The target was a DUF2442 domain-containing protein from Pseudomonadota.

Target sequence: MKLRQFEQQQNYIFGLTFANGEFIETDLTPLIKDHVNATELASARIDQDWGCLEFKDGAVDIEPDTLYKWAKSHISPPH

Starting nanobody (VHH), numbered sequentially along the chain: QVKLEESGGGLVQAGGSLRLSCAASGRIGSLKKMGWFRQTPGKERELVAAIRLIGGSTHYADSVKGRFTISRDNAKSTVYLQMNSLKPEDTAVYYCAARHRKTRLDYWGPGTQVTVSS

The two are predicted to dock like this:
Amino acid sequence: MKLRQFEQQQNYIFGLTFANGEFIETDLTPLIKDHVNATELASARIDQDWGCLEFKDGAVDIEPDTLYKWAKSHISPPH
Amino acid sequence: QVKLEESGGGLVQAGGSLRLSCAASGRIGSLKKMGWFRQTPGKERELVAAIRLIGGSTHYADSVKGRFTISRDNAKSTVYLQMNSLKPEDTAVYYCAARHRKTRLDYWGPGTQVTVSS
């Protein structure tokens, strides 16, 4: 599943829009907190070739399918 | 330095199969993933399949899911793309690529032509 766009909501909470039109808010803390600190979250981008969500100029990345499975299983609670 | 060399391209009938190989040499321990891209004239290069070298997780373009399989030979620094149920729209130059472990540096092979006739 391709990631179309993202928005940092608050700290490690990201709103993710996938190519199938789904929008999912999810907490990325368990995936990246050990490798990406709070100030480094601003480096988030989608790699135009590989399609991963990456941080720190590519030092840390999440594969699109991994991100989709995580998001579907870990939808951030409303509120 | 990493060098990538593709092989296995060619002409095949629609519905047929091909297996592409990509041999990696040089500082291959510096790589975190490898994959296959394809490009047709006048279009942007698109990711077809990728595999992480640690853990082995895979990713596929929606257009090839169920038909293509990426795999790796652990005893060799070689990645394969098994292409089944080929269609004319799969006709392209296929490039092997590898991403550096900690940066955005990519290595690319010279490419191999795959042509699927109807």

Every structure and binding effect described here was predicted by computation, not measured.

## Step 1: Position 102

Leucine in place of Lys102 left predicted affinity essentially unchanged. Both side chains at this CDR3 position only grazed the target's Asp57, Gly58 and Ala59, so the lysine's charge apparently contributed little. The starting design remained the current lead.

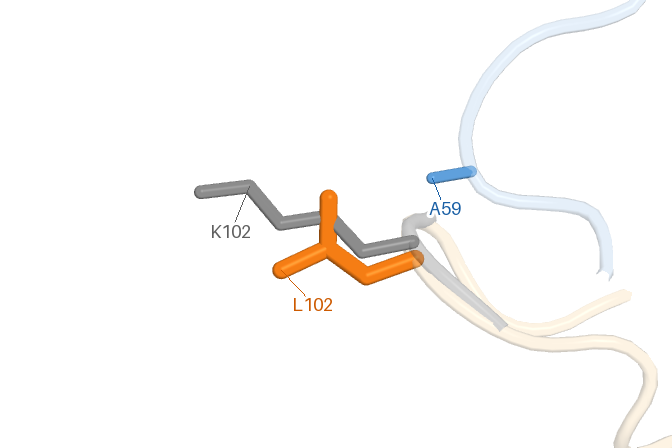
Leucine in place of Lys102 near target Ala59, with the old side chain in gray, the new one in orange and the target in blue. These views use one predicted model apiece and draw its polar contacts as dashes; only those that persist from model to model count as bonds in the text.

## Step 2: Position 50

With arginine in place of Ala50, predicted binding was stronger. The CDR2 alanine had rested against the target's Trp50. Arginine kept that contact and also reached target Glu63, lying against it and forming a salt bridge. Its long chain and charged tip probably suited a spot where an aromatic ring adjoined an acid. Although the binder's His59 stopped packing against target Pro64 and Asp65, this variant became the current lead.

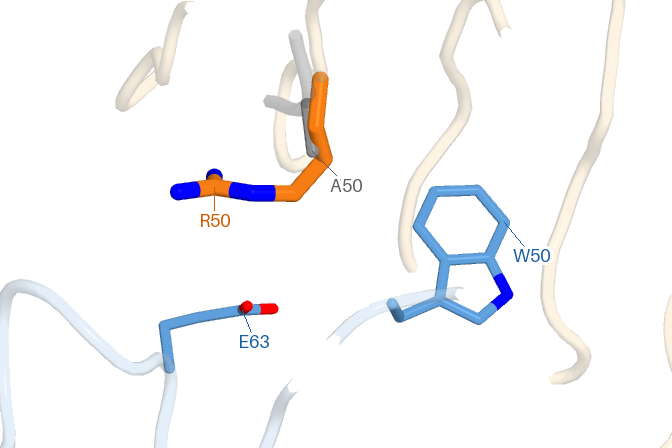
Arginine in place of Ala50, with target Trp50 and Glu63.

## Step 3: Position 104

Glutamate in place of Arg104 brought a large predicted loss. The CDR3 arginine had formed salt bridges with target Glu54 and Asp57 and a backbone hydrogen bond with Asp57, while sitting close to the target's like-charged Arg45. The variant could not be placed reliably on the target and was dropped. A carboxylate facing those acids was probably repelled.

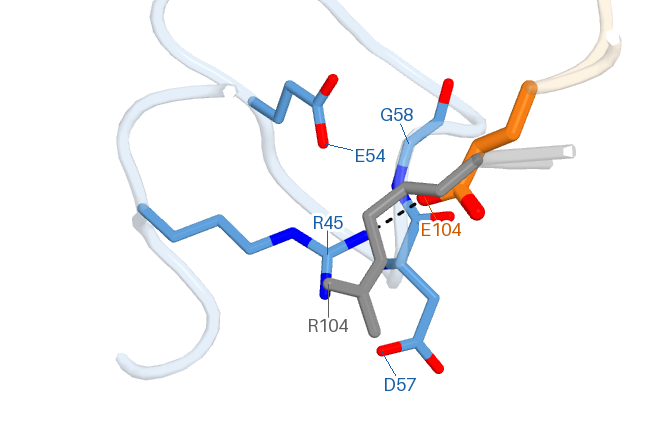
Glutamate in place of Arg104, with target Arg45, Glu54, Asp57 and Gly58.

## Step 4: Position 35

Predicted affinity fell sharply with arginine in place of Gly35. The CDR1 glycine had lain at the fringe of contact with target Trp50, and the variant had no dependable binding mode. Arginine had suited binder position 50 beside the same ring, but here a long side chain may have filled space the tryptophan needed. Glycine stayed.

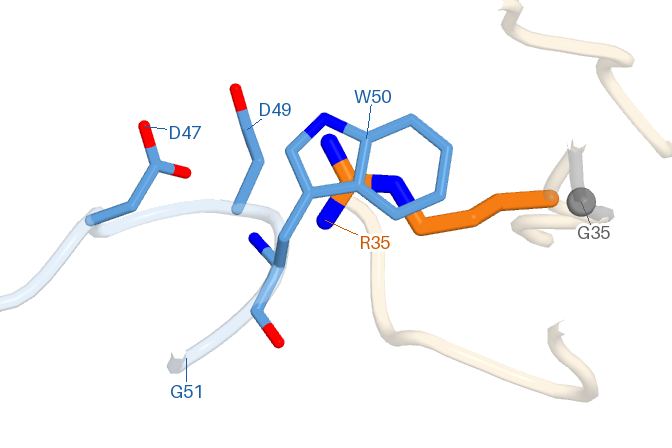
Arginine in place of Gly35, laid onto the earlier design's pose, with target Asp47, Asp49, Trp50 and Gly51.

## Step 5: Position 33

Methionine in place of Lys33 was predicted to be highly damaging. The CDR1 lysine had leaned on target Trp50 while pairing with target Asp61 and Glu63. Methionine, similar in length but neutral, kept only the tryptophan contact. That pointed to the charged tip as the important feature, and lysine was retained.

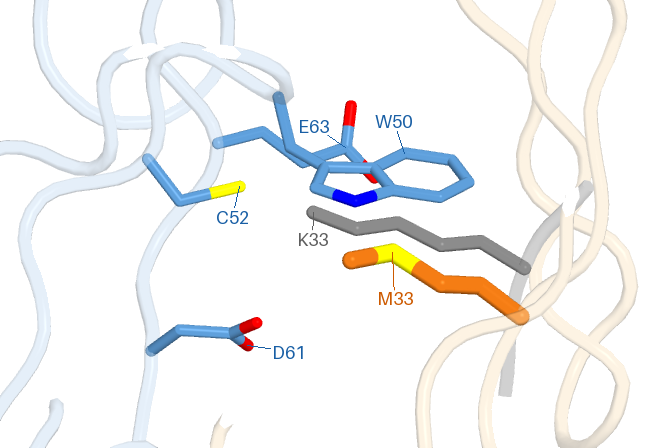
Methionine in place of Lys33, with target Trp50, Cys52, Asp61 and Glu63.

## Step 6: Position 32

With glutamine in place of Lys32, predicted binding was much weaker. Glutamine preserved this CDR1 residue's hydrogen bond to the backbone of target Gly58, but not its salt bridge with target Asp61. Other contacts shifted too: binder Lys33 lost its pairing with target Glu63, and binder Asp62 came near the like-charged target Asp65. Hydrogen bonding alone apparently could not replace the charge, and the current lead stood.

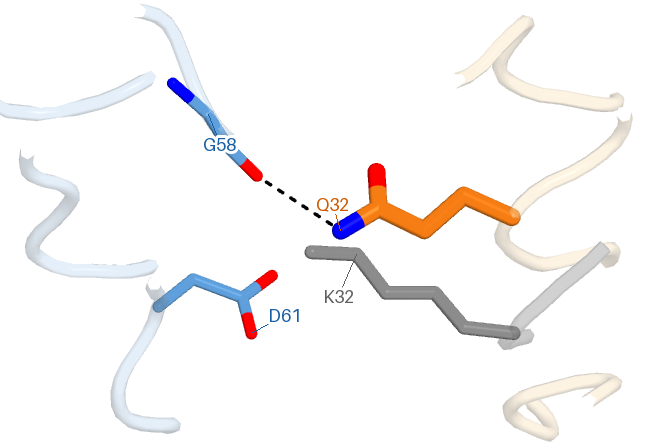
Glutamine in place of Lys32, with target Gly58 and Asp61.

## Step 7: Position 59

Asparagine in place of His59 was expected to enhance affinity. The CDR2 histidine had been hydrogen-bonded to Asp65, in a target helix, whereas asparagine simply sat against that residue. Meanwhile the binder's Arg50 gained a salt bridge with Asp65. The smaller side chain may have helped indirectly, by giving the arginine access to the acid. This variant took over as the current lead.

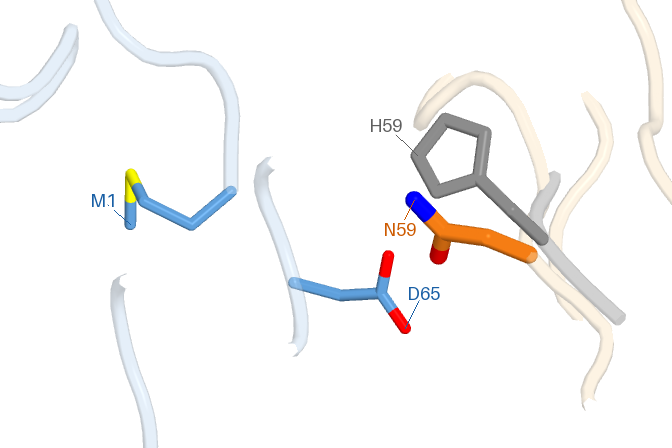
Asparagine in place of His59, with target Met1 and Asp65.

## Step 8: Position 102

Glutamate in place of Lys102 lowered predicted affinity steeply. In the current lead, this residue's backbone was hydrogen-bonded to that of target Ala59; the variant yielded no trustworthy complex and was discarded. Since leucine had been tolerated here, the likely problem was the added negative charge near an acidic surface, more than the missing positive one.

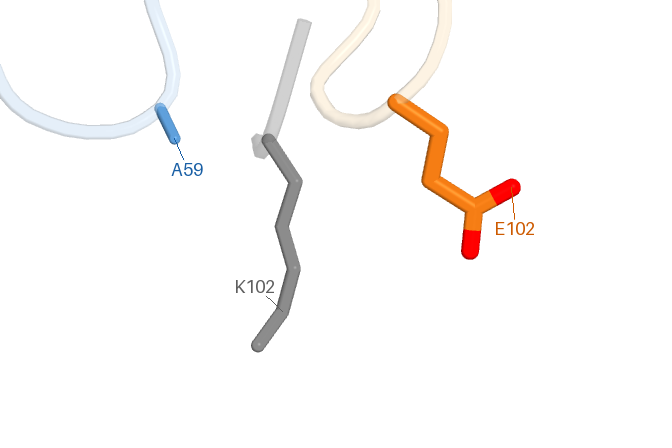
Glutamate in place of Lys102, with target Ala59.

## Step 9: Position 100

A predicted loss followed from asparagine in place of His100. Neither residue made lasting contact with the target, but the backbone hydrogen bond from binder Lys102 to target Ala59 disappeared. Histidine may have helped shape CDR3, though the contacts did not establish this. It was kept.

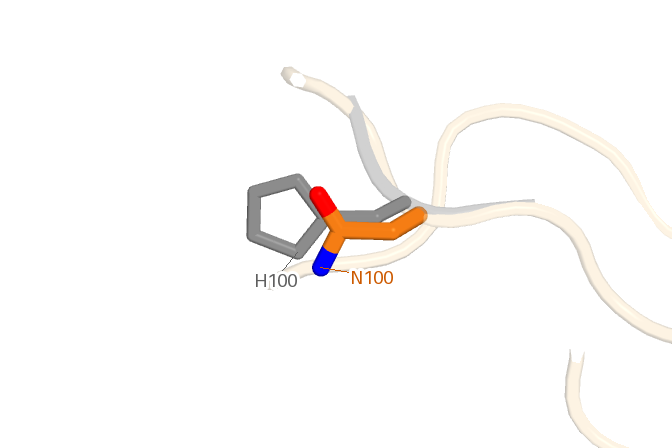
Asparagine in place of His100, with no target residue close enough to be drawn.

## Step 10: Position 98

Phenylalanine in place of Ala98 was expected to reduce affinity. Like alanine, it hardly reached target Trp50. New packing appeared between binder Arg104 and target Gly58, and between binder Trp108 and target Asp49, but Lys102 and Arg104 lost their backbone hydrogen bonds to the target's Ala59 and Asp57, respectively. The bulky ring may have displaced CDR3. It was not carried forward.

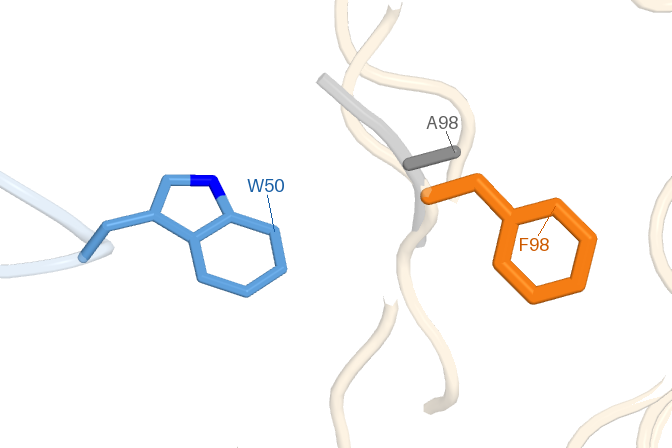
Phenylalanine in place of Ala98, with target Trp50.

## Step 11: Positions 29, 104 and 105

Serine in place of Gly29, glycine in place of Arg104 and lysine in place of Leu105 together produced a predicted gain. Positions 29 in CDR1 and 105 in CDR3 had no persistent target contact before or after. Glycine gave up the arginine's packing and its bonds to target Asp57, merely skimming the target's Asp57–Ala59 stretch, but it also removed a positive charge from beside target Arg45.

Elsewhere, binder Lys32 gained a hydrogen bond to the backbone of target Ala59 as binder Lys102 lost its own, and binder Arg99 gained a salt bridge with target Asp61. The binder's Asp106 now lay near target Asp47 instead of Asp49. CDR3 may have settled into a better fit, although no single substitution could be credited. All three entered the current lead.

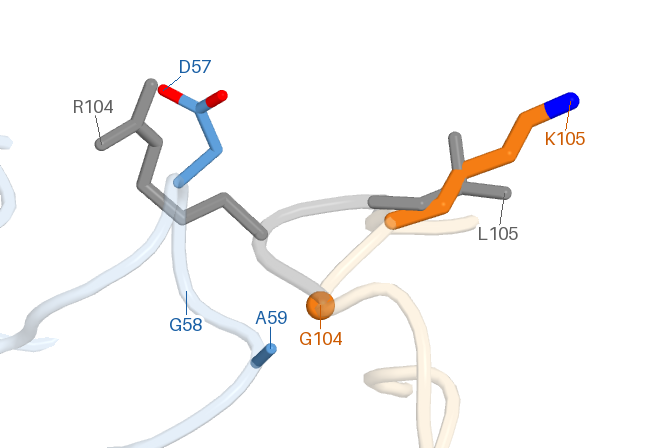
Glycine in place of Arg104 and lysine in place of Leu105, with the old binder laid onto the new pose beside target Asp57, Gly58 and Ala59.

## Step 12: Position 99

Aspartate in place of Arg99 was predicted to be severely damaging. This CDR3 arginine had bridged the target's Asp47, Glu54 and Asp61, and without it no convincing pose emerged. A short, negative side chain would be expected both to forfeit those pairings and to repel the acidic cluster. Arginine remained.

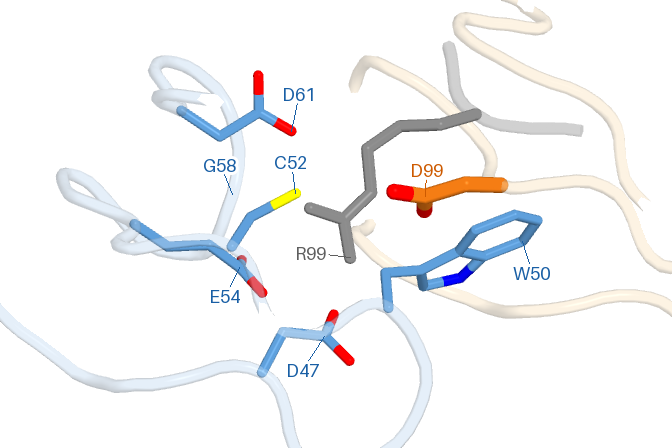
Aspartate in place of Arg99, with target Asp47, Trp50, Cys52, Glu54, Gly58 and Asp61.

## Step 13: Position 104

Predicted binding was far weaker with asparagine in place of Gly104. Locally, asparagine did more than glycine, hydrogen-bonding to the backbone of target Asp57 and Gly58 and resting on Gly58. However, binder Lys32 lost its bond to target Ala59, binder Arg99 lost target Asp61, and binder Asp106 came close to the like-charged target Asp49 again. The new contacts seemed to come at the expense of a better overall arrangement, so glycine stayed.

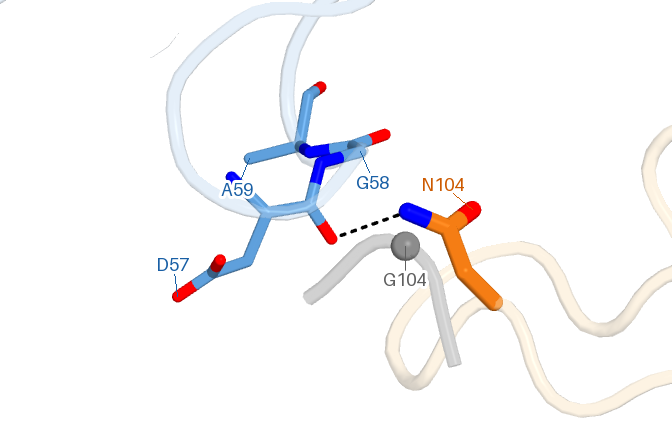
Asparagine in place of Gly104, with target Asp57, Gly58 and Ala59.

## Step 14: Positions 50, 59 and 98

Combining lysine in place of Arg50, tyrosine in place of Asn59 and glutamine in place of Ala98 gave a large predicted loss. Lysine still lay against target Trp50, added a hydrogen bond to its backbone and paired with target Glu63, but it lacked arginine's salt bridge to target Asp65. Tyrosine also lost contact with Asp65 and only brushed target Lys2, while glutamine, like alanine, scarcely met the tryptophan. Letting go of Asp65 was a plausible cause, but the substitutions were not separated, and none was kept.

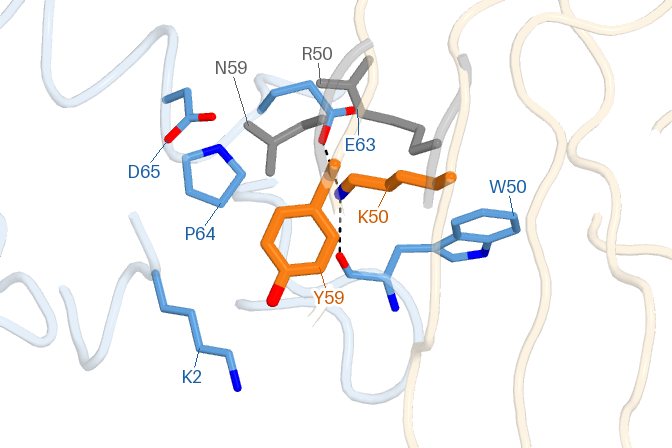
Lysine in place of Arg50 and tyrosine in place of Asn59, with target Lys2, Trp50, Glu63, Pro64 and Asp65.

## Step 15: Positions 50, 52 and 106

With aspartate in place of Arg50, histidine in place of Arg52 and methionine in place of Asp106, predicted affinity fell a long way. In CDR2, aspartate exchanged salt bridges with target Glu63 and Asp65 for a like-charge approach to Glu63, and histidine offered hydrogen bonds where arginine had formed salt bridges with target Asp61 and Glu63. In CDR3, methionine removed a negative charge near target Asp47 and still touched target Trp50, but lost the hydrogen bond to it. Binder Asn59 picked up contacts, while Lys32, Arg99 and Trp108 each gave some up. Stripping positive charge from CDR2 probably hurt, though each substitution's share was unknown. The current lead was unchanged.

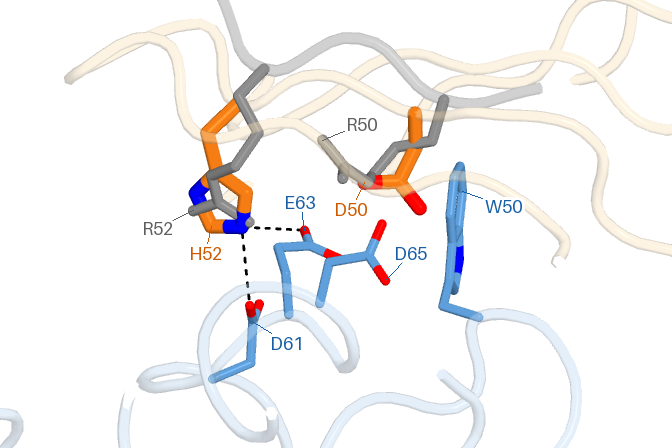
Aspartate in place of Arg50 and histidine in place of Arg52, with target Trp50, Asp61, Glu63 and Asp65.

## Step 16: Positions 32, 97 and 106

Tyrosine in place of each of Lys32, Ala97 and Asp106 was expected to reduce affinity greatly. The lysine had held the target's Gly58, Ala59 and Asp61, while both CDR3 residues had lain against target Trp50. The variant's position on the target was too uncertain to interpret. Lost charge at position 32, crowding around the tryptophan or both could have been responsible, and the set was abandoned.

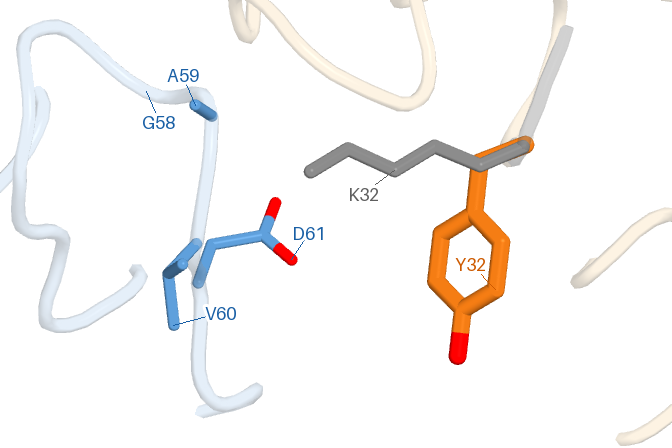
Tyrosine in place of Lys32, laid onto the earlier design's pose, with target Gly58, Ala59, Val60 and Asp61.

## Step 17: Position 32

Leucine in place of Lys32 led to a steep predicted loss. Lysine's hydrogen bonds to the backbone of target Gly58 and Ala59 vanished along with its salt bridge to target Asp61, an acid that leucine only just approached. Binder Arg99 also lost its pairing with Asp61. As with glutamine, a neutral residue seemed unable to do the work of the lysine, which was retained.

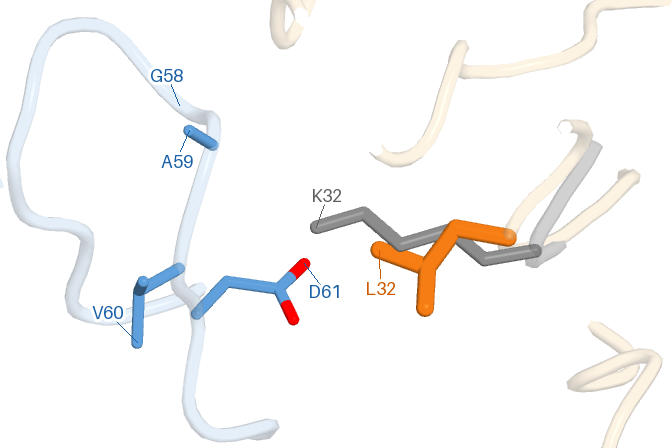
Leucine in place of Lys32, with target Gly58, Ala59, Val60 and Asp61.

## Step 18: Positions 35, 99 and 104

Proline in place of Gly35, lysine in place of Arg99 and tyrosine in place of Gly104 made predicted binding much weaker. No reliable complex was obtained, and all three were set aside. Proline might have distorted the backbone near target Trp50, lysine might not have spanned target Asp47, Glu54 and Asp61 as arginine had, and tyrosine might have crowded the target's Asp57–Ala59 stretch. The result could not distinguish among these possibilities.

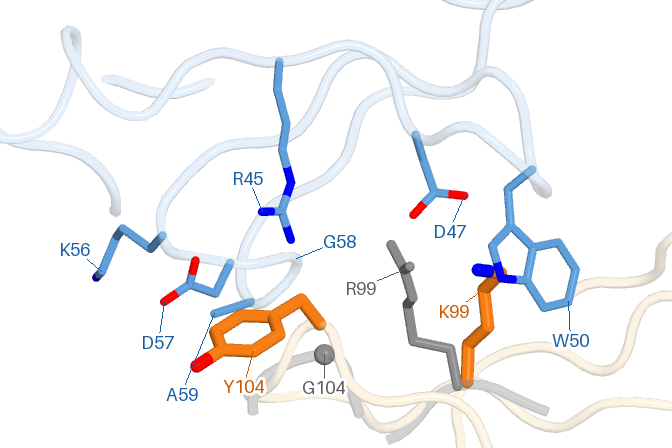
Lysine in place of Arg99 and tyrosine in place of Gly104, laid onto the earlier design's pose, with target Arg45, Asp47, Trp50, Lys56, Asp57, Gly58 and Ala59.

## Step 19: Position 104

Predicted affinity fell with threonine in place of Gly104. Threonine made only glancing contact with the target's Arg45, Glu54, Asp57 and Gly58. Binder Lys102 regained its backbone bond to target Ala59, but binder Lys32 lost its bond there and binder Arg99 lost target Asp61. Those same losses had accompanied asparagine, suggesting that glycine's small size or flexibility permitted the more favorable arrangement. Threonine was not adopted.

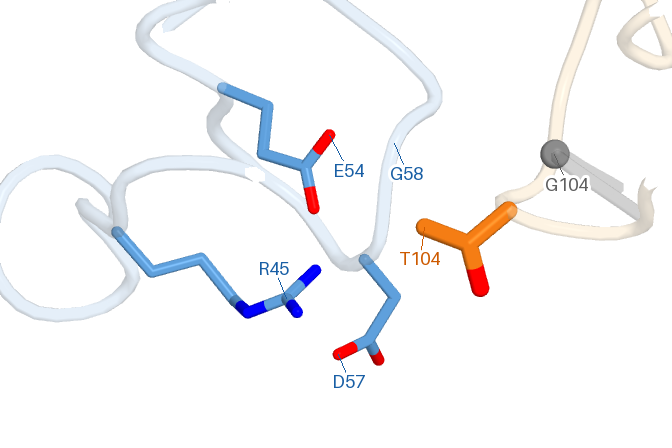
Threonine in place of Gly104, with the old binder laid onto the new pose beside target Arg45, Glu54, Asp57 and Gly58.

## The final design

The best design overall came from step 11 and differed from the start by Ser29, Arg50, Asn59, Gly104 and Lys105. Its predicted binding was far stronger than that of the starting nanobody, and its interface was modelled with confidence.

Final sequence: QVKLEESGGGLVQAGGSLRLSCAASGRISSLKKMGWFRQTPGKERELVARIRLIGGSTNYADSVKGRFTISRDNAKSTVYLQMNSLKPEDTAVYYCAARHRKTGKDYWGPGTQVTVSS

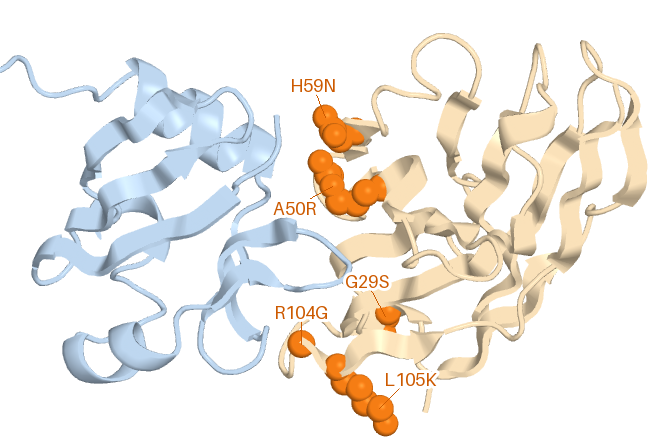
The whole final complex, with the target in pale blue, the binder in pale orange and the side chains that differ from the start as orange spheres.

## What the target wants from a binder

The predictions favored long, positively charged side chains facing the acids around the target's Trp50. On the binder, that meant Lys32 for Asp61 and the Gly58–Ala59 backbone, Lys33 for Asp61 and Glu63, Arg50 for Glu63 and Asp65, and Arg99 for Asp47, Glu54 and Asp61. Binder Arg52 and Arg45 also paired with target acids, but neither was tested alone.

Target Trp50 itself was enclosed by the binder's Lys33, Phe37, Leu47, Arg50, Ala97 and Asp106, with binder Trp108 against the adjacent target Asp49. The predictions also favored keeping small residues at binder positions 35 and 98 and histidine at 100, with asparagine preferred over histidine at 59. At 104, glycine outperformed asparagine and threonine, while position 102 accepted either lysine or leucine.

The changes to avoid, by these predictions, were neutral replacements for the binder's Lys32 or Lys33, acids at 99, 102 or 104, and bulk at 35 or 98. Extra local contacts were no guarantee of a predicted gain when bonds elsewhere in the interface were lost.